# Substitutions in a minibinder against a DUF4426 domain protein

The surface covered by this binder combined β-strands, their neighboring loops and helical segments, and it mixed nonpolar side chains with charged ones. It belonged to a DUF4426 domain-containing protein from Verrucomicrobiota.

Target sequence: MINNYVFTSVNAYTIGRSFVLSLSLFLCSCLDFGDDIELVGAEITGKEINYVSEITGLTLPDGTEPVGYYFLGSGIDRALVLKVMIPNDQKEEFLKNEIFEKGNDTKSNHAIAKQQAWWKVDELTERIDRKIELPKAKYLECTVGLEDGKIHAYVTWFEI

The binder had 63 residues and met this surface with two helices joined by a loop.

Starting binder: LIKQIITKIIQITYLKTYLRNFYKARMDNDDSSDYFEDKLQFIFNMSRELGKQLKKLIKIALQ

Backbone model:
Amino acid sequence: MINNYVFTSVNAYTIGRSFVLSLSLFLCSCLDFGDDIELVGAEITGKEINYVSEITGLTLPDGTEPVGYYFLGSGIDRALVLKVMIPNDQKEEFLKNEIFEKGNDTKSNHAIAKQQAWWKVDELTERIDRKIELPKAKYLECTVGLEDGKIHAYVTWFEI
Amino acid sequence: LIKQIITKIIQITYLKTYLRNFYKARMDNDDSSDYFEDKLQFIFNMSRELGKQLKKLIKIALQ
Repeated sequence: MINNYVFTSVNAYTIGRSFVLSLSLFLCSCLDFGDDIELVGAEITGKEINYVSEITGLTLPDGTEPVGYYFLGSGIDRALVLKVMIPNDQKEEFLKNEIFEKGNDTKSNHAIAKQQAWWKVDELTERIDRKIELPKAKYLECTVGLEDGKIHAYVTWFEI
Repeated sequence: LIKQIITKIIQITYLKTYLRNFYKARMDNDDSSDYFEDKLQFIFNMSRELGKQLKKLIKIALQ
């Protein structure tokens, strides 16, 4: 009787502590504890472009010039936006991406980057909007259009 | 502290499920009204803030 009470109390306390530690370690392993990162112009390197291509599945044509990059890593779910200038003679190559064939053509929300000075998606003319669900509850929005006489692509990617 | 963490996980899980279903339903129904866009942005921002709060609580718990 007494040994059962003592044993039960110690086991319950130890199990509770082990559960909390295990849960905390699991959450740390599964959660993104990064920072929010904004890069503009020349600060955007091949590292960021390759990362965007990997997570979005987008193929960016030769001569694509990055304009703005904003990565939200401080939350639980990652989010990313990218603005690029695409050479005008590469527009059709960019439109070969799967999102333009299979994507929903409702207006993109672009809810993440509205505060960024380089995010001027509402100024586009001849605009094409596509949205698509990616594997594992990822979502991609892409808008292409004319800005200052040049083709620009506005990309928003997020996890939910 | 442990209770707060668990509560945030539940809140975030519930909100993410709602947000996913809401976004998918609007994607399929071709609804692009300003009300939908404002609501989506509000819910998305709220989810981000809850996530930041959870990260802070976990950071404190790991001290």

Every structure and binding outcome described here was computed, not measured. Each mutant was compared with the parent sequence, meaning the best design up to that point, and substitutions always refer to the binder.

## K55I

K55, in binder helix 2, lay against target F33, S74 and G75 and hydrogen-bonded to the S74 backbone. The K55I substitution was neutral for predicted affinity and was not kept. Isoleucine retained only F33, but a new salt bridge between binder E37 and target K114 may have offset the loss.

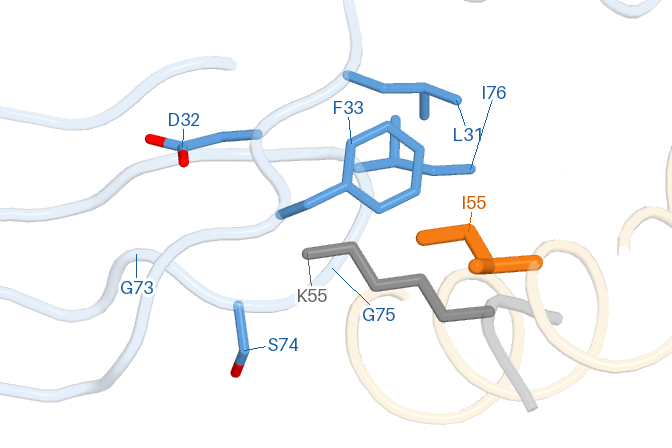
K55I near target F33, S74 and G75, with the old side chain gray, the new one orange and target residues blue. These views use one predicted model apiece and draw its polar contacts as dashes; the text goes by what most predictions agree on, which may be fewer bonds.

## Y23F/F44R

Y23, in helix 1, touched target Y139 and F158 and hydrogen-bonded to E141, while F44, in helix 2, touched target I112 and F158. For this mutant, predicted affinity fell relative to the parent sequence. The binder could not be placed reliably. Losing the tyrosine hydroxyl or putting a charge in a nonpolar patch could each have been responsible.

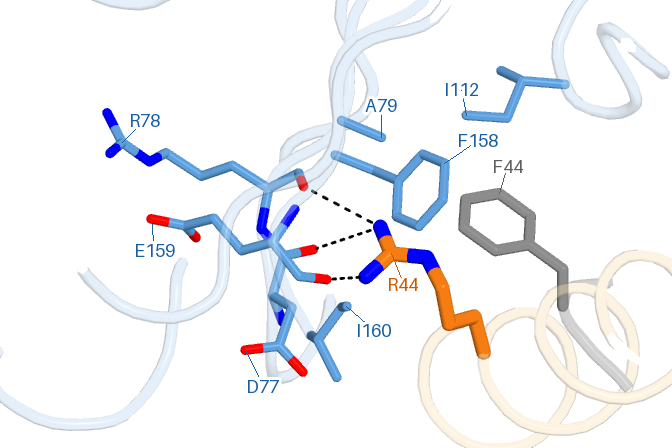
F44R beside target A79, I112, F158 and I160.

## L54E

L54, in helix 2, only grazed target I76. The predicted effect of L54E on binding was judged neutral, and the parent sequence stood. Glutamate met target C28, L31 and F33 in a shifted pose, where gains and losses elsewhere apparently balanced.

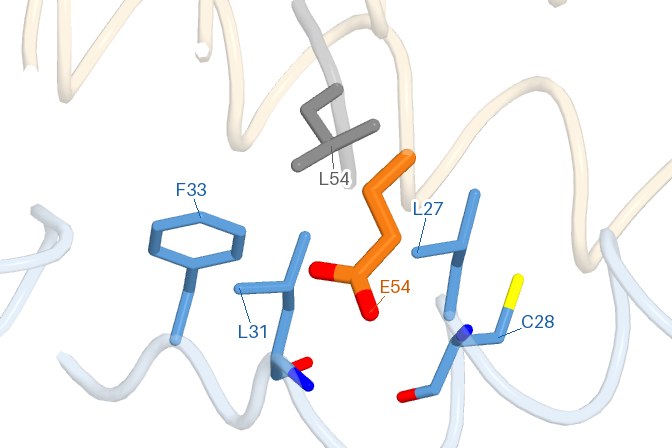
L54E near target C28, L31 and F33, with the old binder laid onto the new pose.

## F44L

Binder F44 rested on target I112 and F158. After F44L, the binder was predicted to bind more loosely. No dependable pose emerged. Since leucine is also nonpolar, the site probably needed the size or flat face of the ring.

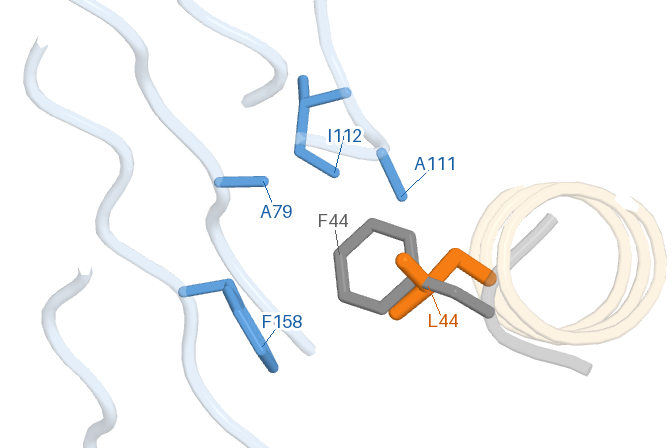
F44L beside target A79, I112 and F158.

## M27A

M27, at the end of helix 1, contacted target N104 and Y139, and its backbone hydrogen-bonded to N104. For modelled binding, M27A was detrimental. The binder's placement became uncertain. Alanine can form the same backbone bonds, so the likely cost was the packing of the long side chain.

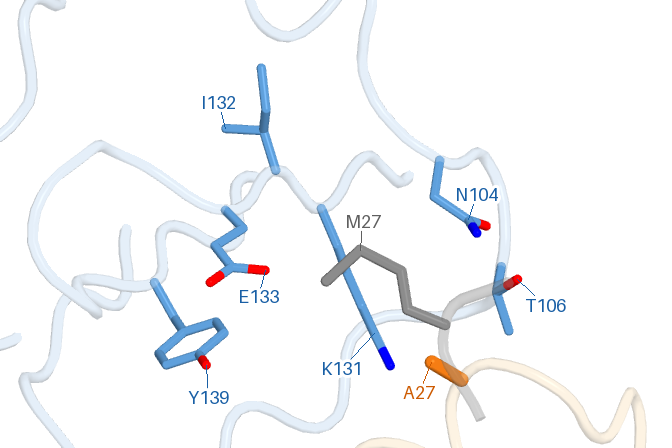
M27A among target N104, K131, I132 and Y139.

## F36L/L40F

In helix 2, F36 had no consistent target contact, and L40 touched target N109. The F36L/L40F substitutions enhanced predicted affinity, and this mutant became the parent sequence. F40 reached target A111 and F158 as well as N109, while L36 still lacked a steady partner. Wider nonpolar packing by F40 was a plausible cause, though neither change was tried alone.

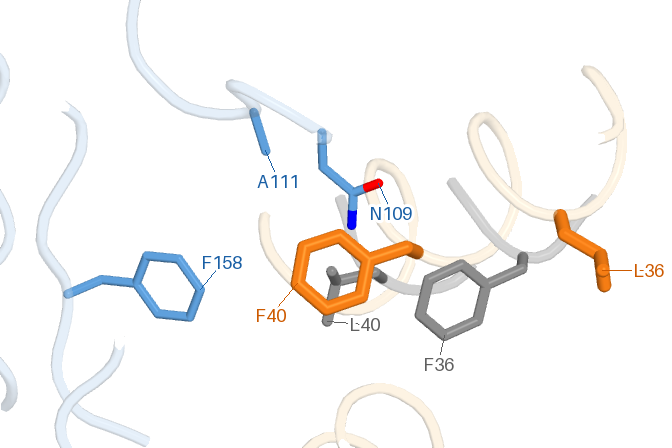
L40F and F36L with target N109, A111 and F158.

## I12M/K16L

In helix 1, I12 leaned on target I76, while K16 formed a salt bridge with target D77 and touched I160. For this mutant, computed affinity fell sharply. No trustworthy pose was found. Altered packing at I76, a nonpolar residue beside D77, or both may have caused the drop.

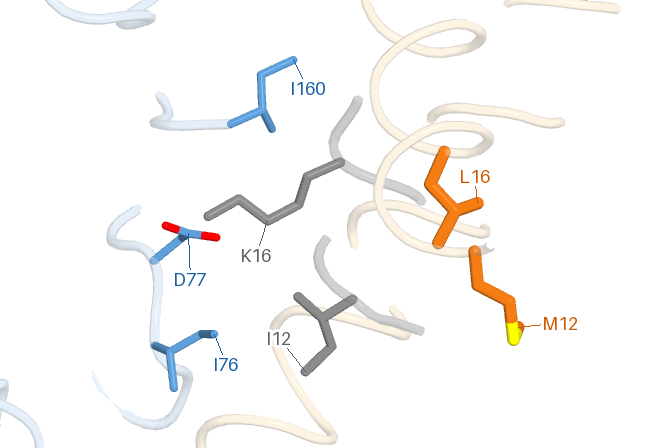
K16L and I12M near target I76, D77 and I160, with the mutant laid onto the earlier design's pose.

## N29K/E37Q

Binder loop residue N29 brushed target T106, and E37, in helix 2, brushed target K107 and N109. The prediction for N29K/E37Q was favorable, and both substitutions were carried forward. Q37 settled against target N109, while K29 made only glancing contact with target T106 and K131. A neutral amide may have suited this polar loop, but packing was also lost elsewhere, and the contacts did not clearly explain the gain.

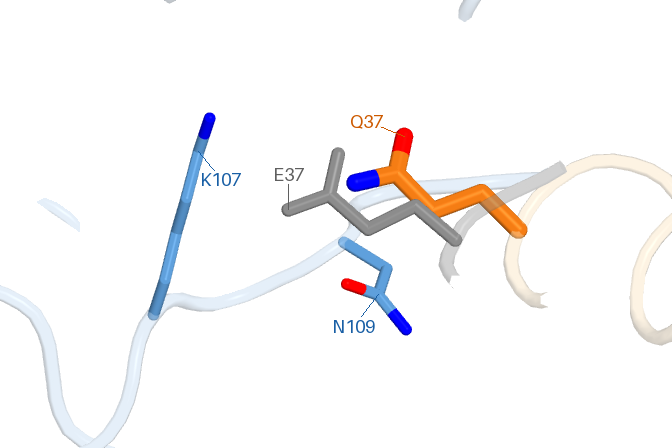
E37Q beside target K107 and N109.

## K29N/A61I

Binder K29 lay at the edge of target T106 and K131, and A61, late in helix 2, just reached target L21. After K29N/A61I, the binder was expected to bind more loosely. N29 held no steady contact, and I61 only skimmed target V20, L21 and S24. Either the lost lysine or the added bulk could have been at fault.

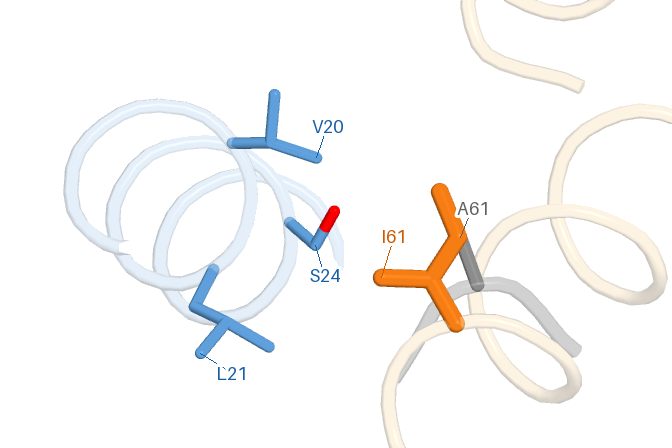
A61I near target V20, L21 and S24.

## K16E/K59L

Binder K16 paired with target D77 and touched I160, whereas K59, in helix 2, had no lasting contact. For predicted binding, K16E/K59L was neutral, and it was not adopted. E16 sat near the like charge of D77, and L59 grazed target C28. The salt bridge therefore seemed dispensable, although new contacts from binder F44 and K52 may have compensated.

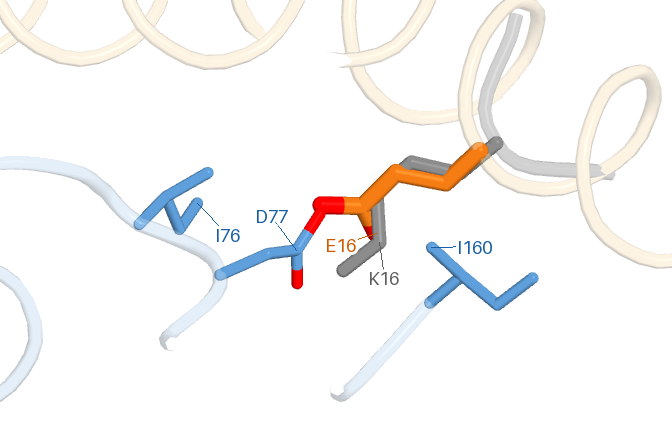
K16E beside target I76, D77 and I160.

## S47I

S47, in helix 2, had no regular partner on the target. The S47I substitution enhanced predicted affinity and entered the parent sequence. I47 only brushed target D77, while binder L62 gained contact with target S24. Direct contact explained little, so isoleucine may instead have steadied the binder's helices.

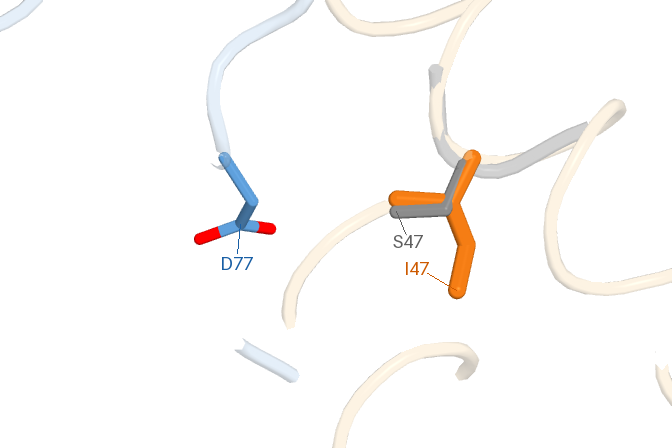
S47I near target D77.

## Q41L

Q41, in helix 2, hydrogen-bonded to the backbone of target A111. For the Q41L mutant, computed affinity rose, making it the new parent sequence. Leucine packed against A111, and the binder's loop gained contacts: the K29 backbone bonded to target T106 and K131, and D30 met target K107. Nonpolar packing here probably helped the nearby loop to seat.

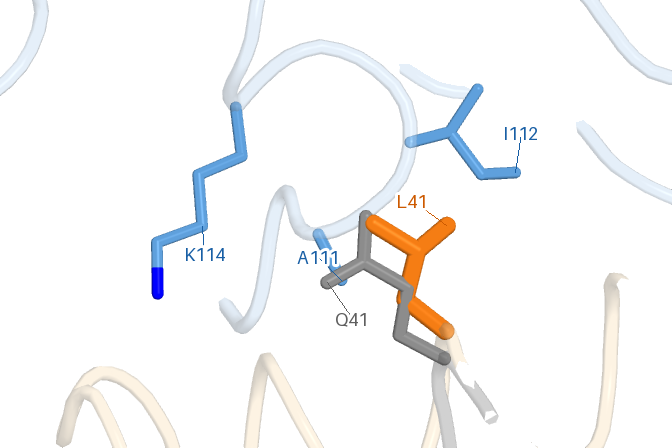
Q41L beside target A111, I112 and K114.

## K24N

K24, in helix 1, formed a salt bridge with target E133 and lay on Y139. The modelled effect of K24N was judged neutral, so lysine stayed. Asparagine still touched Y139 and now hydrogen-bonded to it, perhaps making up for the lost charge pair.

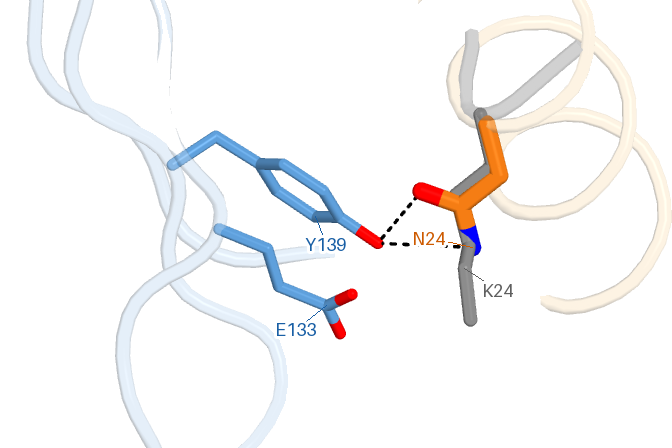
K24N beside target E133 and Y139.

## K16R

In this parent sequence, binder K16 made only its salt bridge to target D77. After K16R, the binder was predicted to bind as before, and lysine was retained. Arginine preserved the bridge and packed against D77, consistent with a position that tolerated different charged side chains.

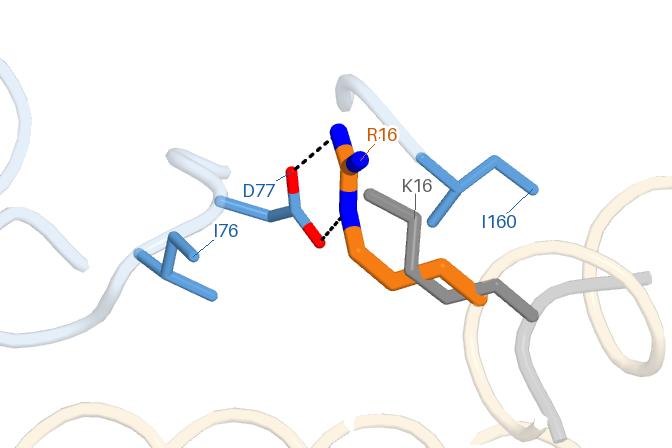
K16R near target I76, D77 and I160.

## D30M/L41V

Binder loop residue D30 touched target K107 and hydrogen-bonded to its backbone, while binder L41 rested on target A111. For predicted binding, D30M/L41V was detrimental. V41 still met A111, but M30 merely grazed target T106, and backbone bonds from binder R26, K29 and D31 to target K131 or K107 were lost. A loosened loop was a likely cause, though the smaller, less helix-friendly valine may also have mattered.

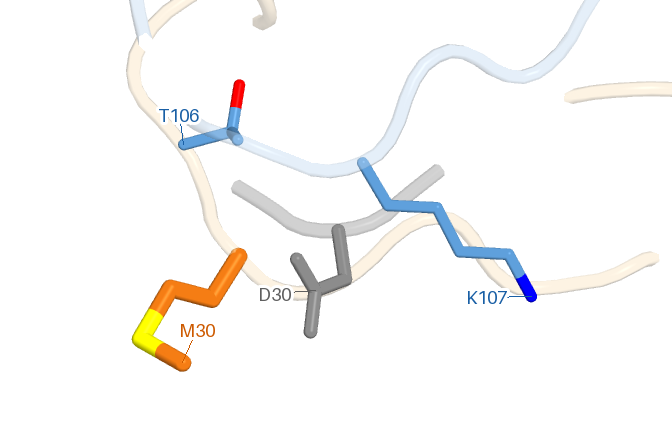
D30M beside target T106 and K107.

## R20Y

R20, in helix 1, contacted target A137 and I160 and hydrogen-bonded to the I160 backbone. The R20Y substitution was neutral with respect to predicted affinity and was not kept. Tyrosine lay against target Y139 instead, apparently an even exchange.

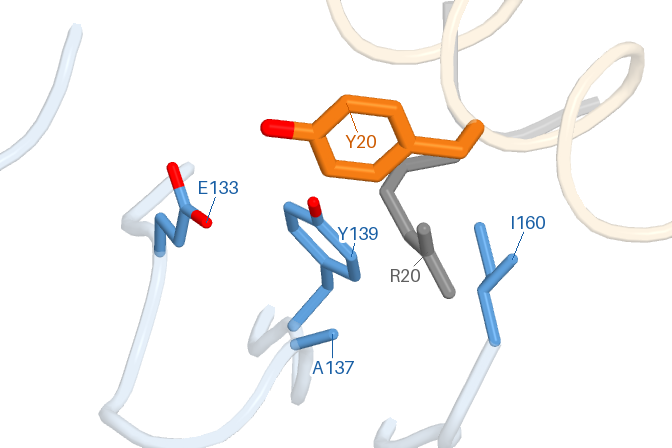
R20Y among target A137, Y139 and I160.

## The best design

The best design of the series carried N29K/F36L/E37Q/L40F/Q41L/S47I. Its predicted binding ranked far above that of the starting binder, and its interface was modelled with confidence.

Final binder: LIKQIITKIIQITYLKTYLRNFYKARMDKDDSSDYLQDKFLFIFNMIRELGKQLKKLIKIALQ

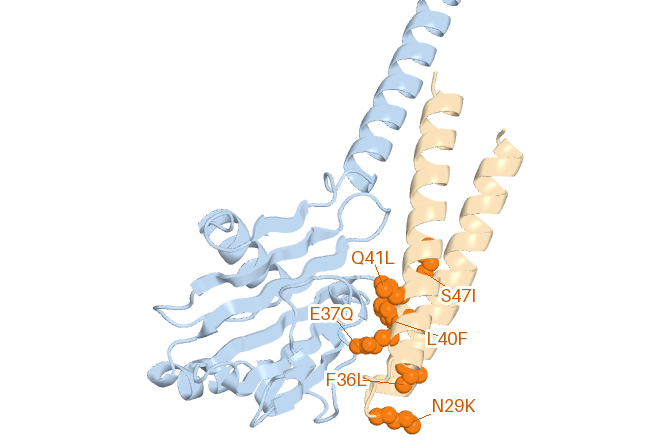
The whole final complex, with the target pale blue, the binder pale orange and side chains that differ from the start as orange spheres.

## What this target wants from a binder

The predictions favored large nonpolar side chains at the center of the interface. Binder F44 covered target L72, A79, I112 and I160, and binder M27 lay across target K131, I132, E133 and Y139. Leucine was preferred to glutamine at binder position 41, and isoleucine to serine at 47. Binder F40 and Y23 added aromatic packing around target F158, although neither was changed alone.

Around this core, the favored design used polar contacts. Its loop, including D30, hydrogen-bonded to target T106, K107, N109 and K131. Binder D34 and D38 paired with target K114, and binder R48 with target D36. Binder positions 16, 20, 24, 54, 55 and 59 each accepted a quite different side chain with little predicted change.

The predictions argued most directly against shrinking F44 or M27. They also disfavored Y23F/F44R, K29N/A61I, D30M/L41V and especially I12M/K16L, without showing which member of each pair was responsible.